# Mutating a nanobody against a DUF771 protein

The target was a DUF771 domain-containing protein from Carnobacteriaceae, possibly a single domain of the full protein.

Target sequence: MQTLDIQVQVPEDHVLIKRTELDELKNNDLTGKVWEMKDLSQATRRSADWLKEYILYPYRSDLEAFVKYPRGKGDRWKFGAKQMSRWLEDHLEEVM

The site comprised helical residues Trp50, Lys52, Glu53, Tyr54, Arg60, Ser61 and Asp62, and loop residues Tyr57, Pro58, Tyr59 and Arg71. The binder was a nanobody of 112 residues, numbered sequentially rather than by an antibody scheme.

Starting nanobody: EVQLVESGGGLVQAGGSLRLSCVASGITIANDILAWYRQPPGNERDWVATIRGTTLSYADSVKGRFTVSRDNAKNTLYLQMNSLEPEDTATYYCWDVTARIWGQGTLVTVSS

Folding the sequences together gives this model.
């Protein structure tokens, strides 16, 4: 196999990364993703009951912009994943 | 000893009103996040209302009928319950989220 060696300058506002690293960054991007209670429990390592009693209902007025609270039996919790993750980060003491 | 003691429960006709009180002793509740929960007979404990600072929030099933309030001078949390329905029958508990303390509960029975 013949190869041609060329030099390509990377602009200062750009970086070279492996495709696998780019794919990992995309997978970790929560934009537009919806969590259910299972996801929130895994992210916080807290039970659903703990999250309801200490976080979800005490802070409902703040969270209901991006959290769907169940209205009755059979209705499921839904969370804007990016917004919820940011809220948890800003309120880490309450979660811990 | 730190405790929360609910009172004001009882038997009331549908459409009636009750005011529940939760008196705290051994702690000051003025800066705490406080809530009311209820447990209908044979069912799980359900959230009713929360007070956090000046912010109030309510379960959809009680919004417009129930009002949560706090009197810091009396170290007391209140739940004013109006337009009561048979579905409101439950044992009502106060919950201090900050101190992590439950009250013992007061029974409310709403007859049709």
């Amino acid at each position: 196999m013949q190869t041609l060696d060329i030099q390509v300058q990377v602009p200062e506002d750009h970086v070279l990364i492996k495709r696998t690293e780019l794919d990992e960054l995309k997978n970790n991007d929560l934009t537009g993703k919806v969590w259910e209670m299972k996801d929130l429990s895994q992210a916080t390592r807290r039970s659903a009951d703990w999250l309801k009693e200490y976080i979800l209902y005490p802070y409902r007025s703040d969270l209901e912009a991006f959290v769907k609270y169940p209205r009755g039996k059979g209705d499921r919790w839904k969370f804007g994943a990016k917004q919820m993750s940011r809220w948890l980060e800003d309120h880490l003491e309450e979660v811990m | 000893e730190v405790q929360l003691v609910e009172s004001g429960g009882g038997l009331v006709q549908a459409g009636g009103s009750l005011r529940l009180s939760c008196v705290a002793s051994g702690i000051t509740i003025a800066n705490d996040i406080l809530a009311w929960y209820r447990q209908p007979p044979g069912n799980e404990r359900d959230w009713v209302a929360t007070i956090r600072g000046t912010t109030l929030s309510y379960a959809d099933s009680v919004k417009g009928r129930f009002t949560v309030s706090r009197d810091n001078a009396k170290n007391t949390l209140y739940l004013q319950m109006n337009s009561l329905e048979p579905e409101d029958t439950a044992t009502y508990y106060c919950w201090d989220v900050t101190a992590r303390i439950w009250g013992q509960g007061t029974l409310v029975t709403v007859s049709s």

All structures and binding effects described here were computed, and none was measured. Each mutant was made from, and compared with, the current lead, initially the starting nanobody. Mutations always refer to the binder.

## T50Q/R52P/Y58T/A59P

In CDR2, Thr50 rested against target Pro58, while Tyr58 and Ala59 grazed target Arg60. Arg52 hydrogen-bonded to the target's Pro58 backbone and Ser61, lay against its Tyr59 and formed a salt bridge with its Asp62. Replacing all four was expected to reduce affinity sharply. No reliable pose emerged; losing the arginine or straining the backbone with prolines could have been responsible.

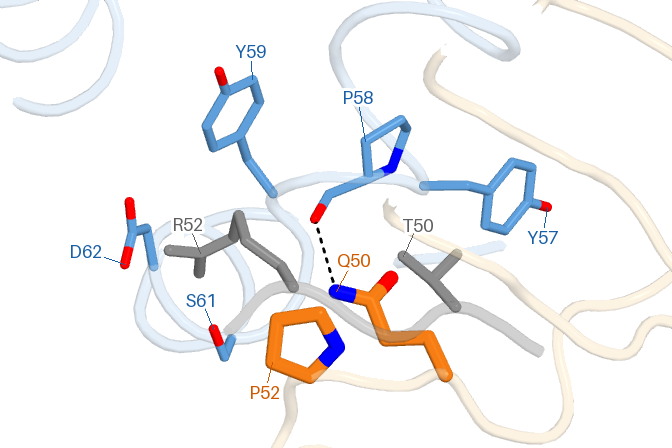
R52P and T50Q near target Pro58, Tyr59, Ser61 and Asp62, with old side chains gray, new ones orange and target residues blue. Dashes in these pictures mark polar contacts in a single prediction; the text counts only contacts that most of the models share.

## I33V/V97A

Ile33 in CDR1 contacted target Pro58 and Tyr59, and Val97 in CDR3 contacted target Tyr54 and Pro58. Shortening both was expected to reduce affinity greatly. The complex could not be modelled with confidence, perhaps because too little nonpolar surface remained around the target's proline.

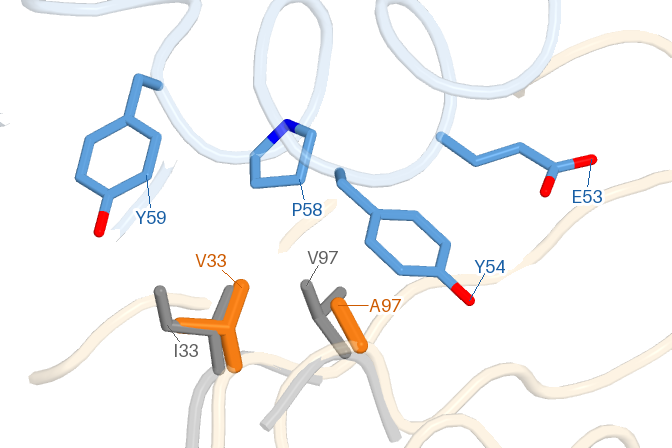
V97A and I33V beside target Tyr54, Pro58 and Tyr59.

## S57T

Ser57 in CDR2 brushed target Tyr57 and Arg60. Threonine was expected to enhance affinity, and this mutant became the current lead. Thr57 also skimmed target Ser61, and binder Trp95 gained packing against target Glu53. The branched side chain may have steadied CDR2, since its own contacts remained light.

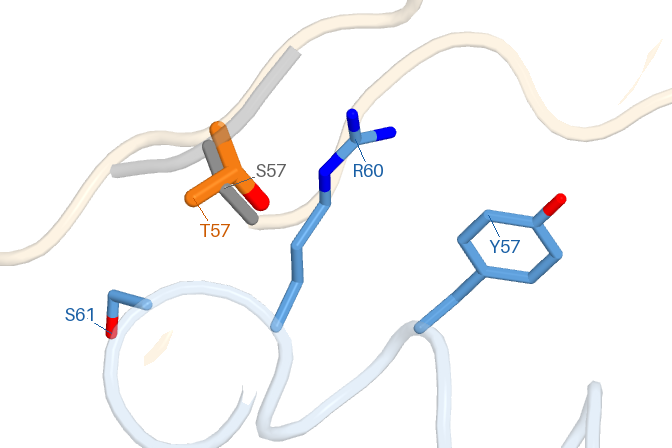
S57T near target Tyr57, Arg60 and Ser61.

## I33L

Ile33, lying against target Pro58 and Tyr59, was exchanged for its isomer leucine. A large reduction in affinity was expected, and no dependable pose was found. Leucine is similarly hydrophobic but branches farther from the backbone, suggesting that shape mattered here.

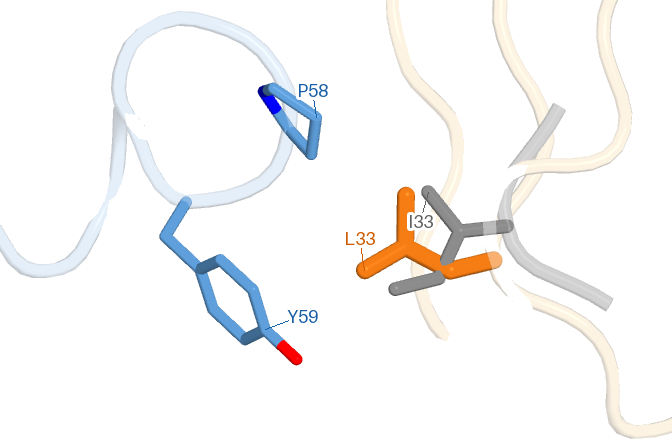
I33L beside target Pro58 and Tyr59.

## T50P

Proline replaced Thr50, which sat against target Pro58. The mutation was expected to reduce affinity severely. The binder's placement became uncertain, possibly because proline, lacking a backbone NH, disturbed the strand leading into CDR2.

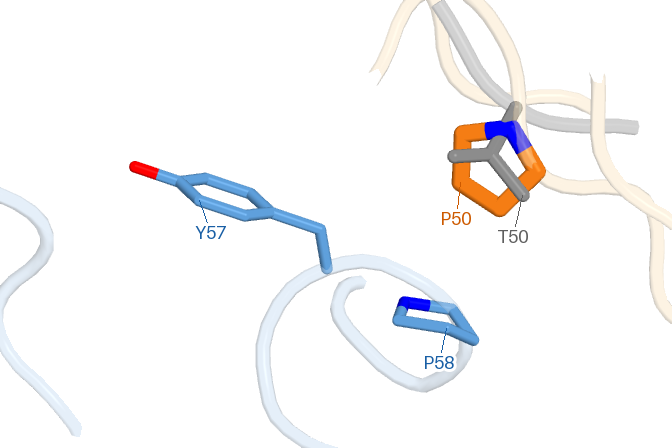
T50P near target Tyr57 and Pro58.

## R100D

Arg100 in CDR3, which lay along target Tyr54, became aspartate. This charge reversal was expected to reduce affinity greatly and yielded no credible complex. A short acid probably could not reproduce the fit of a long, positive side chain against an aromatic ring.

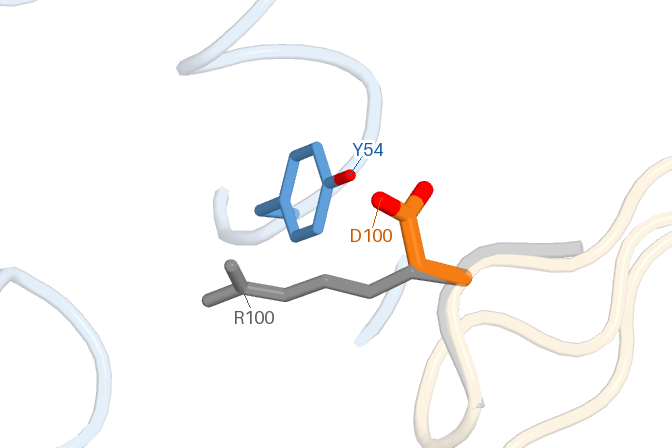
R100D, overlaid on the earlier pose, beside target Tyr54.

## R52N/R100Y

Asparagine replaced Arg52, with its bonds to target Pro58, Ser61 and Asp62, and tyrosine replaced Arg100, the neighbor of target Tyr54. Together they were expected to reduce affinity steeply. No trustworthy pose remained. Both positions lost a positive charge, and their contributions could not be separated.

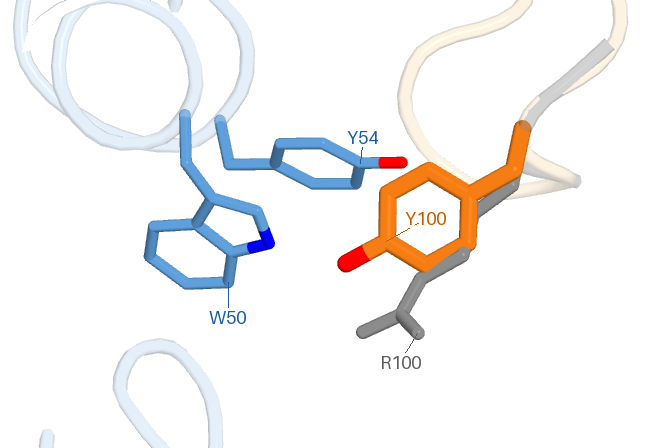
R100Y, overlaid on the earlier pose, near target Trp50 and Tyr54.

## W95Q/R100K

Trp95 in CDR3 hydrogen-bonded to the backbone of target Glu53 and pressed against that residue and target Tyr54, which Arg100 also contacted. Glutamine and lysine in their places were expected to enhance affinity, and the pair entered the current lead. Gln95 kept the hydrogen bond without the packing, while Lys100 stayed against Tyr54. The indole thus seemed dispensable, although neither mutation could be credited alone.

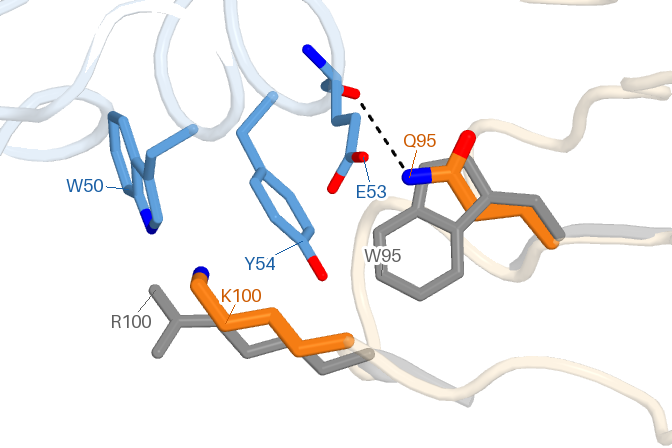
W95Q and R100K near target Trp50, Glu53 and Tyr54.

## I33L/T57D

Leucine again replaced Ile33 beside target Pro58 and Tyr59, while aspartate replaced Thr57, which lightly touched target Tyr57 and Ser61. The expected result was a large reduction in affinity. Leu33 retained both contacts and Asp57 formed a salt bridge with target Arg60, but binder Arg52 lost its hydrogen bond to the target's Pro58 backbone. The new ion pair apparently could not offset an altered fit around the proline.

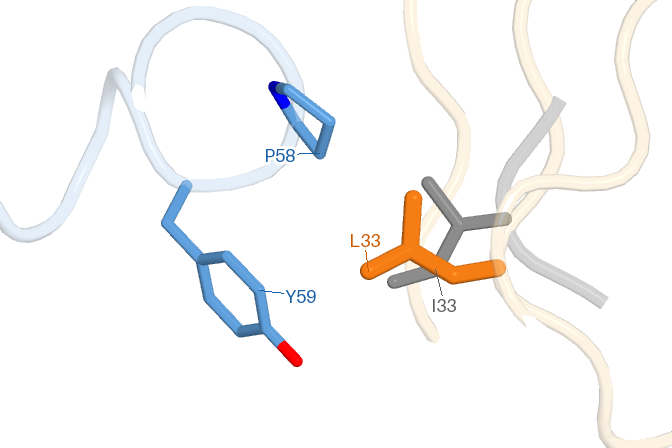
I33L beside target Pro58 and Tyr59.

## K100D

Lys100, resting on target Tyr54, was changed to aspartate. As with R100D, the mutation was expected to reduce affinity greatly, and the pose was unresolved. The agreement suggested that a short acid suited this position poorly in either background.

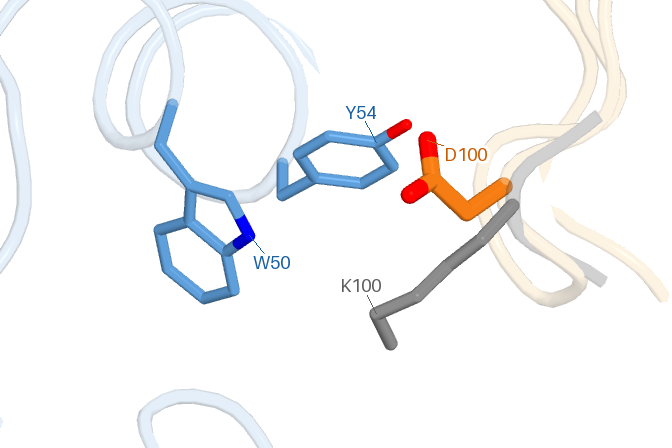
K100D, overlaid on the earlier pose, near target Trp50 and Tyr54.

## A30S/N31G/D32N/T98N

Ala30, Asn31 and Asp32 in CDR1 and Thr98 in CDR3 had no persistent contact with the target. Mutating them together was expected to enhance affinity, and all four mutations were carried into the current lead. The new residues made no lasting contacts either, so direct interactions did not explain the gain. Loop conformation or the removal of a negative charge may have contributed.

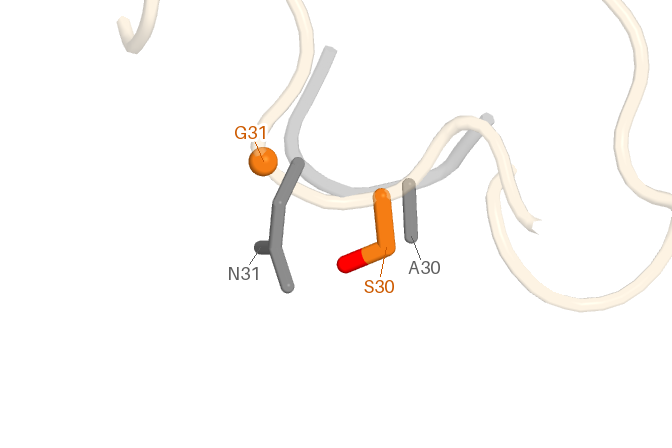
A30S and N31G, with no target residue close enough to be drawn.

## V97G

Val97, which spanned target Tyr54 and Pro58, was replaced with glycine. Removing the side chain was expected to reduce affinity drastically. Gly97 only grazed Tyr54 and no longer reached Pro58, consistent with valine having filled a nonpolar space between the two rings.

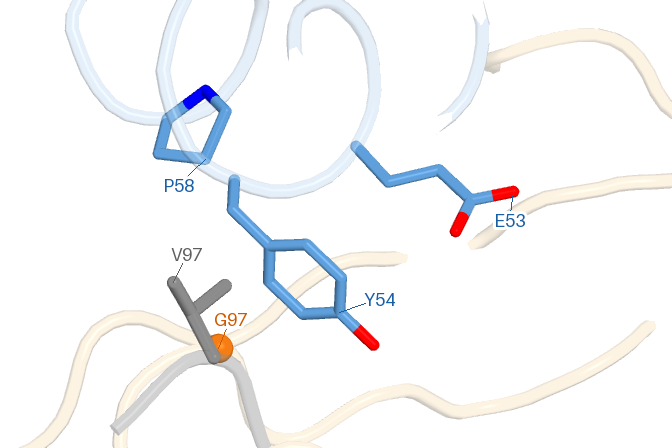
V97G near target Glu53, Tyr54 and Pro58.

## T57N/Y58F/V97E/K100I

Thr57 and Tyr58 made glancing contacts around target Arg60, whereas Val97 and Lys100 both met target Tyr54, the valine also reaching target Pro58. A steep reduction in affinity was expected for this mutant, which had no well-defined pose. A carboxylate in valine's nonpolar space and the loss of lysine were both plausible causes.

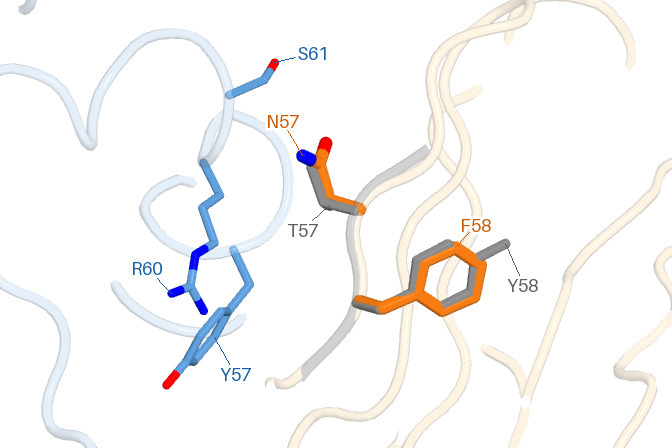
T57N and Y58F, overlaid on the earlier pose, near target Tyr57, Arg60 and Ser61.

## T55N/T57K/Y58N/K100S

Thr55, Thr57 and Tyr58 in CDR2 skirted the target's Tyr57, Arg60 and Ser61, and Lys100 lay against its Tyr54. The four mutations were expected to reduce affinity greatly. Docking was unreliable: Ser100 may have been too short for the tyrosine, or Lys57 may have been repelled by target Arg60.

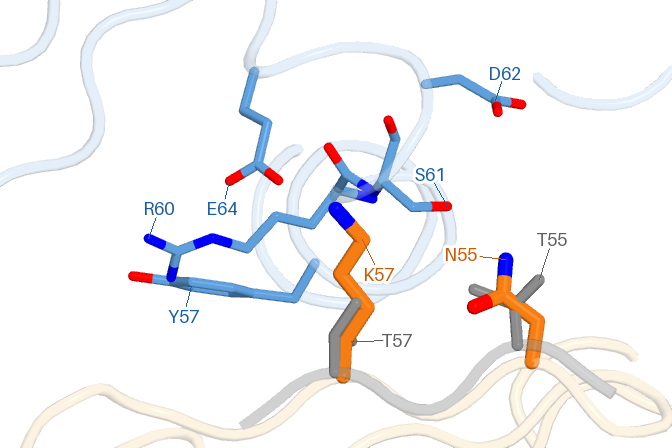
T57K and T55N, overlaid on the earlier pose, near target Arg60, Ser61 and Asp62.

## R52K/T57I

Lysine replaced Arg52, the partner of target Pro58, Tyr59, Ser61 and Asp62, and isoleucine replaced the lightly engaged Thr57. This pair was expected to reduce affinity. Ile57 packed against target Arg60 and Ser61, but Lys52 kept only the Tyr59 contact, losing the hydrogen bonds and salt bridge. Positive charge alone seemed a poor substitute for arginine's forked guanidinium group, which can bond in several directions.

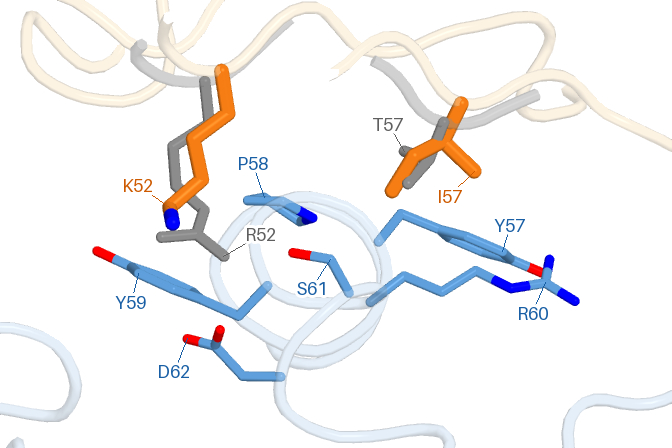
R52K and T57I near target Pro58, Tyr59, Arg60, Ser61 and Asp62.

## K100F

Phenylalanine took the place of Lys100 against target Tyr54. It was expected to reduce affinity by a wide margin. Phe100 still met the tyrosine, but binder Arg52 lost its bond to the target's Pro58 backbone. The rigid, uncharged ring may have shifted the binder, and packing alone was evidently insufficient.

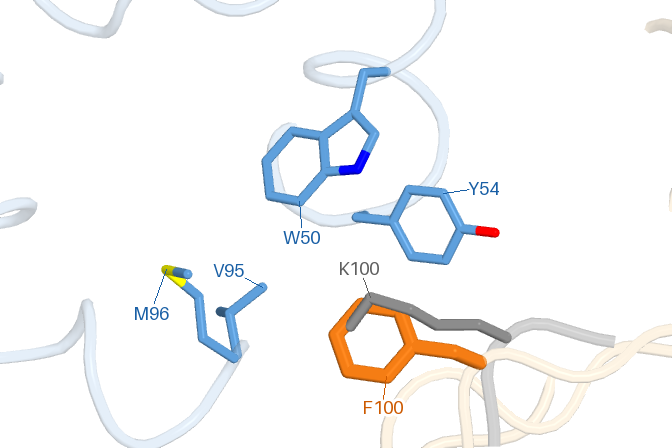
K100F near target Trp50, Tyr54, Val95 and Met96.

## R52A/Y58S

Alanine replaced Arg52, which engaged target Pro58, Tyr59, Ser61 and Asp62, and serine replaced Tyr58, which brushed target Arg60. The mutant was expected to reduce affinity sharply relative to the current lead. It adopted a different pose, with Ala52 against target Pro58 and Ser58 just reaching target Ser61. The arginine's polar network may have helped fix the original orientation.

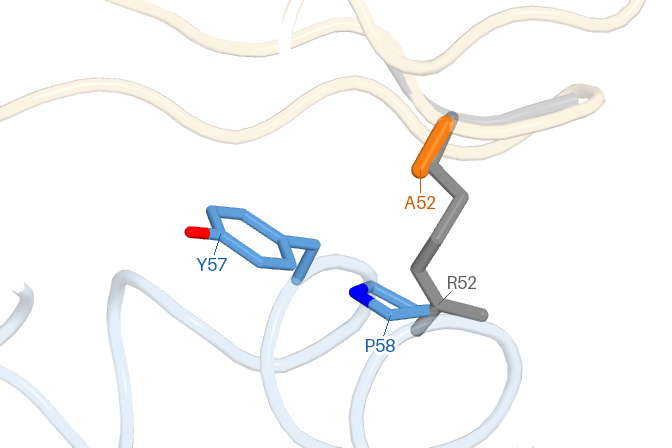
R52A near target Tyr57 and Pro58, with the old binder overlaid on the new pose.

## T50Y

Thr50, adjoining target Pro58, was enlarged to tyrosine. A major reduction in affinity was expected, and no convincing pose was obtained. Considered with T50P, this suggested that the position needed both a compact side chain and an undisturbed backbone.

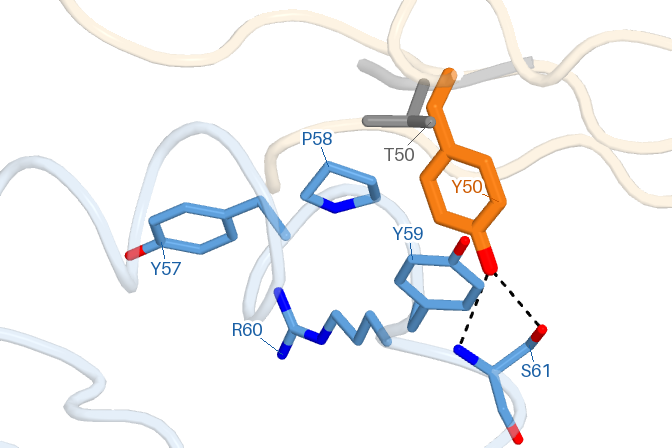
T50Y near target Tyr57, Pro58, Tyr59 and Arg60.

## I33T/T50D/T55I/Y58K

Ile33 and Thr50 both bore on target Pro58, the isoleucine also on target Tyr59; Thr55 and Tyr58 grazed target Ser61 and Arg60, respectively. Changing all four was expected to reduce affinity greatly. The binding mode was indeterminate. Greater polarity around the proline was a likely cause, though no mutation was isolated.

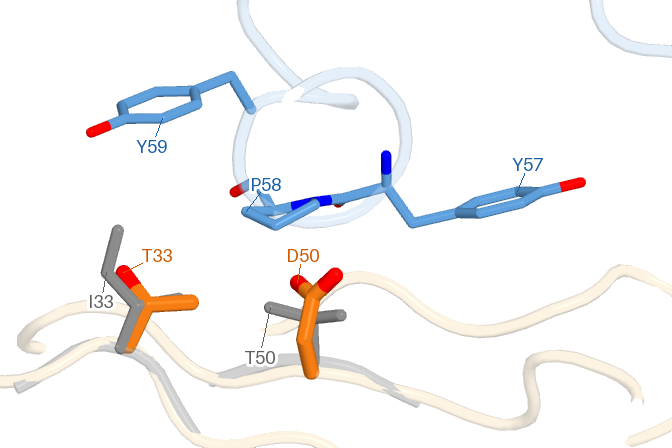
I33T and T50D, overlaid on the earlier pose, near target Tyr57, Pro58 and Tyr59.

## What this target wants from a binder

The best design carried A30S/N31G/D32N/S57T/W95Q/T98N/R100K. Its interface was modelled with confidence, and its affinity was expected to be much higher than the starting nanobody's.

Final nanobody: EVQLVESGGGLVQAGGSLRLSCVASGITISGNILAWYRQPPGNERDWVATIRGTTLTYADSVKGRFTVSRDNAKNTLYLQMNSLEPEDTATYYCQDVNAKIWGQGTLVTVSS

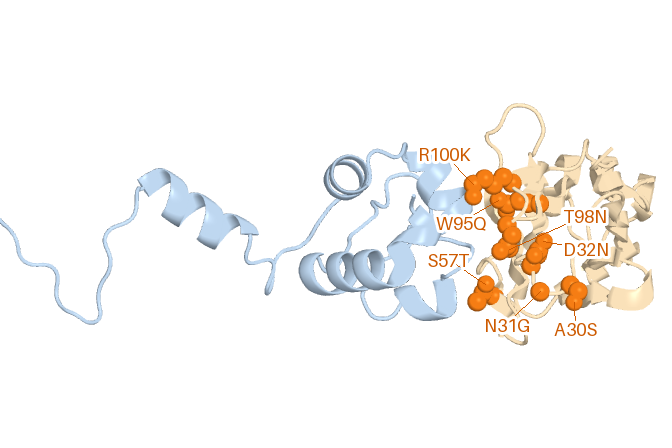
The final complex, with the target pale blue, the binder pale orange and side chains differing from the start as orange spheres.

The predictions favored surrounding target Pro58 and its neighboring tyrosines with compact, β-branched residues: binder Ile33, Thr50 and Val97. They favored arginine at binder position 52, bonding to the target's Pro58 backbone, Ser61 and Asp62, and a long, positive side chain at position 100 against target Tyr54. At position 95, glutamine sufficed to bond to the target's Glu53 backbone, and at position 57 threonine was preferred to serine.

The framework completed the interface, with binder Trp47 against target Tyr57 and Arg60, and binder Tyr37 and Trp102 against target Glu53, though these were never varied.

The predictions argued against leucine at binder position 33, proline or tyrosine at 50, glycine at 97, and aspartate or phenylalanine at 100. Every mutant lacking Arg52 also fared worse, although each carried other mutations. New contacts near target Arg60 did not rescue mutants in which the bonding around target Pro58 was lost.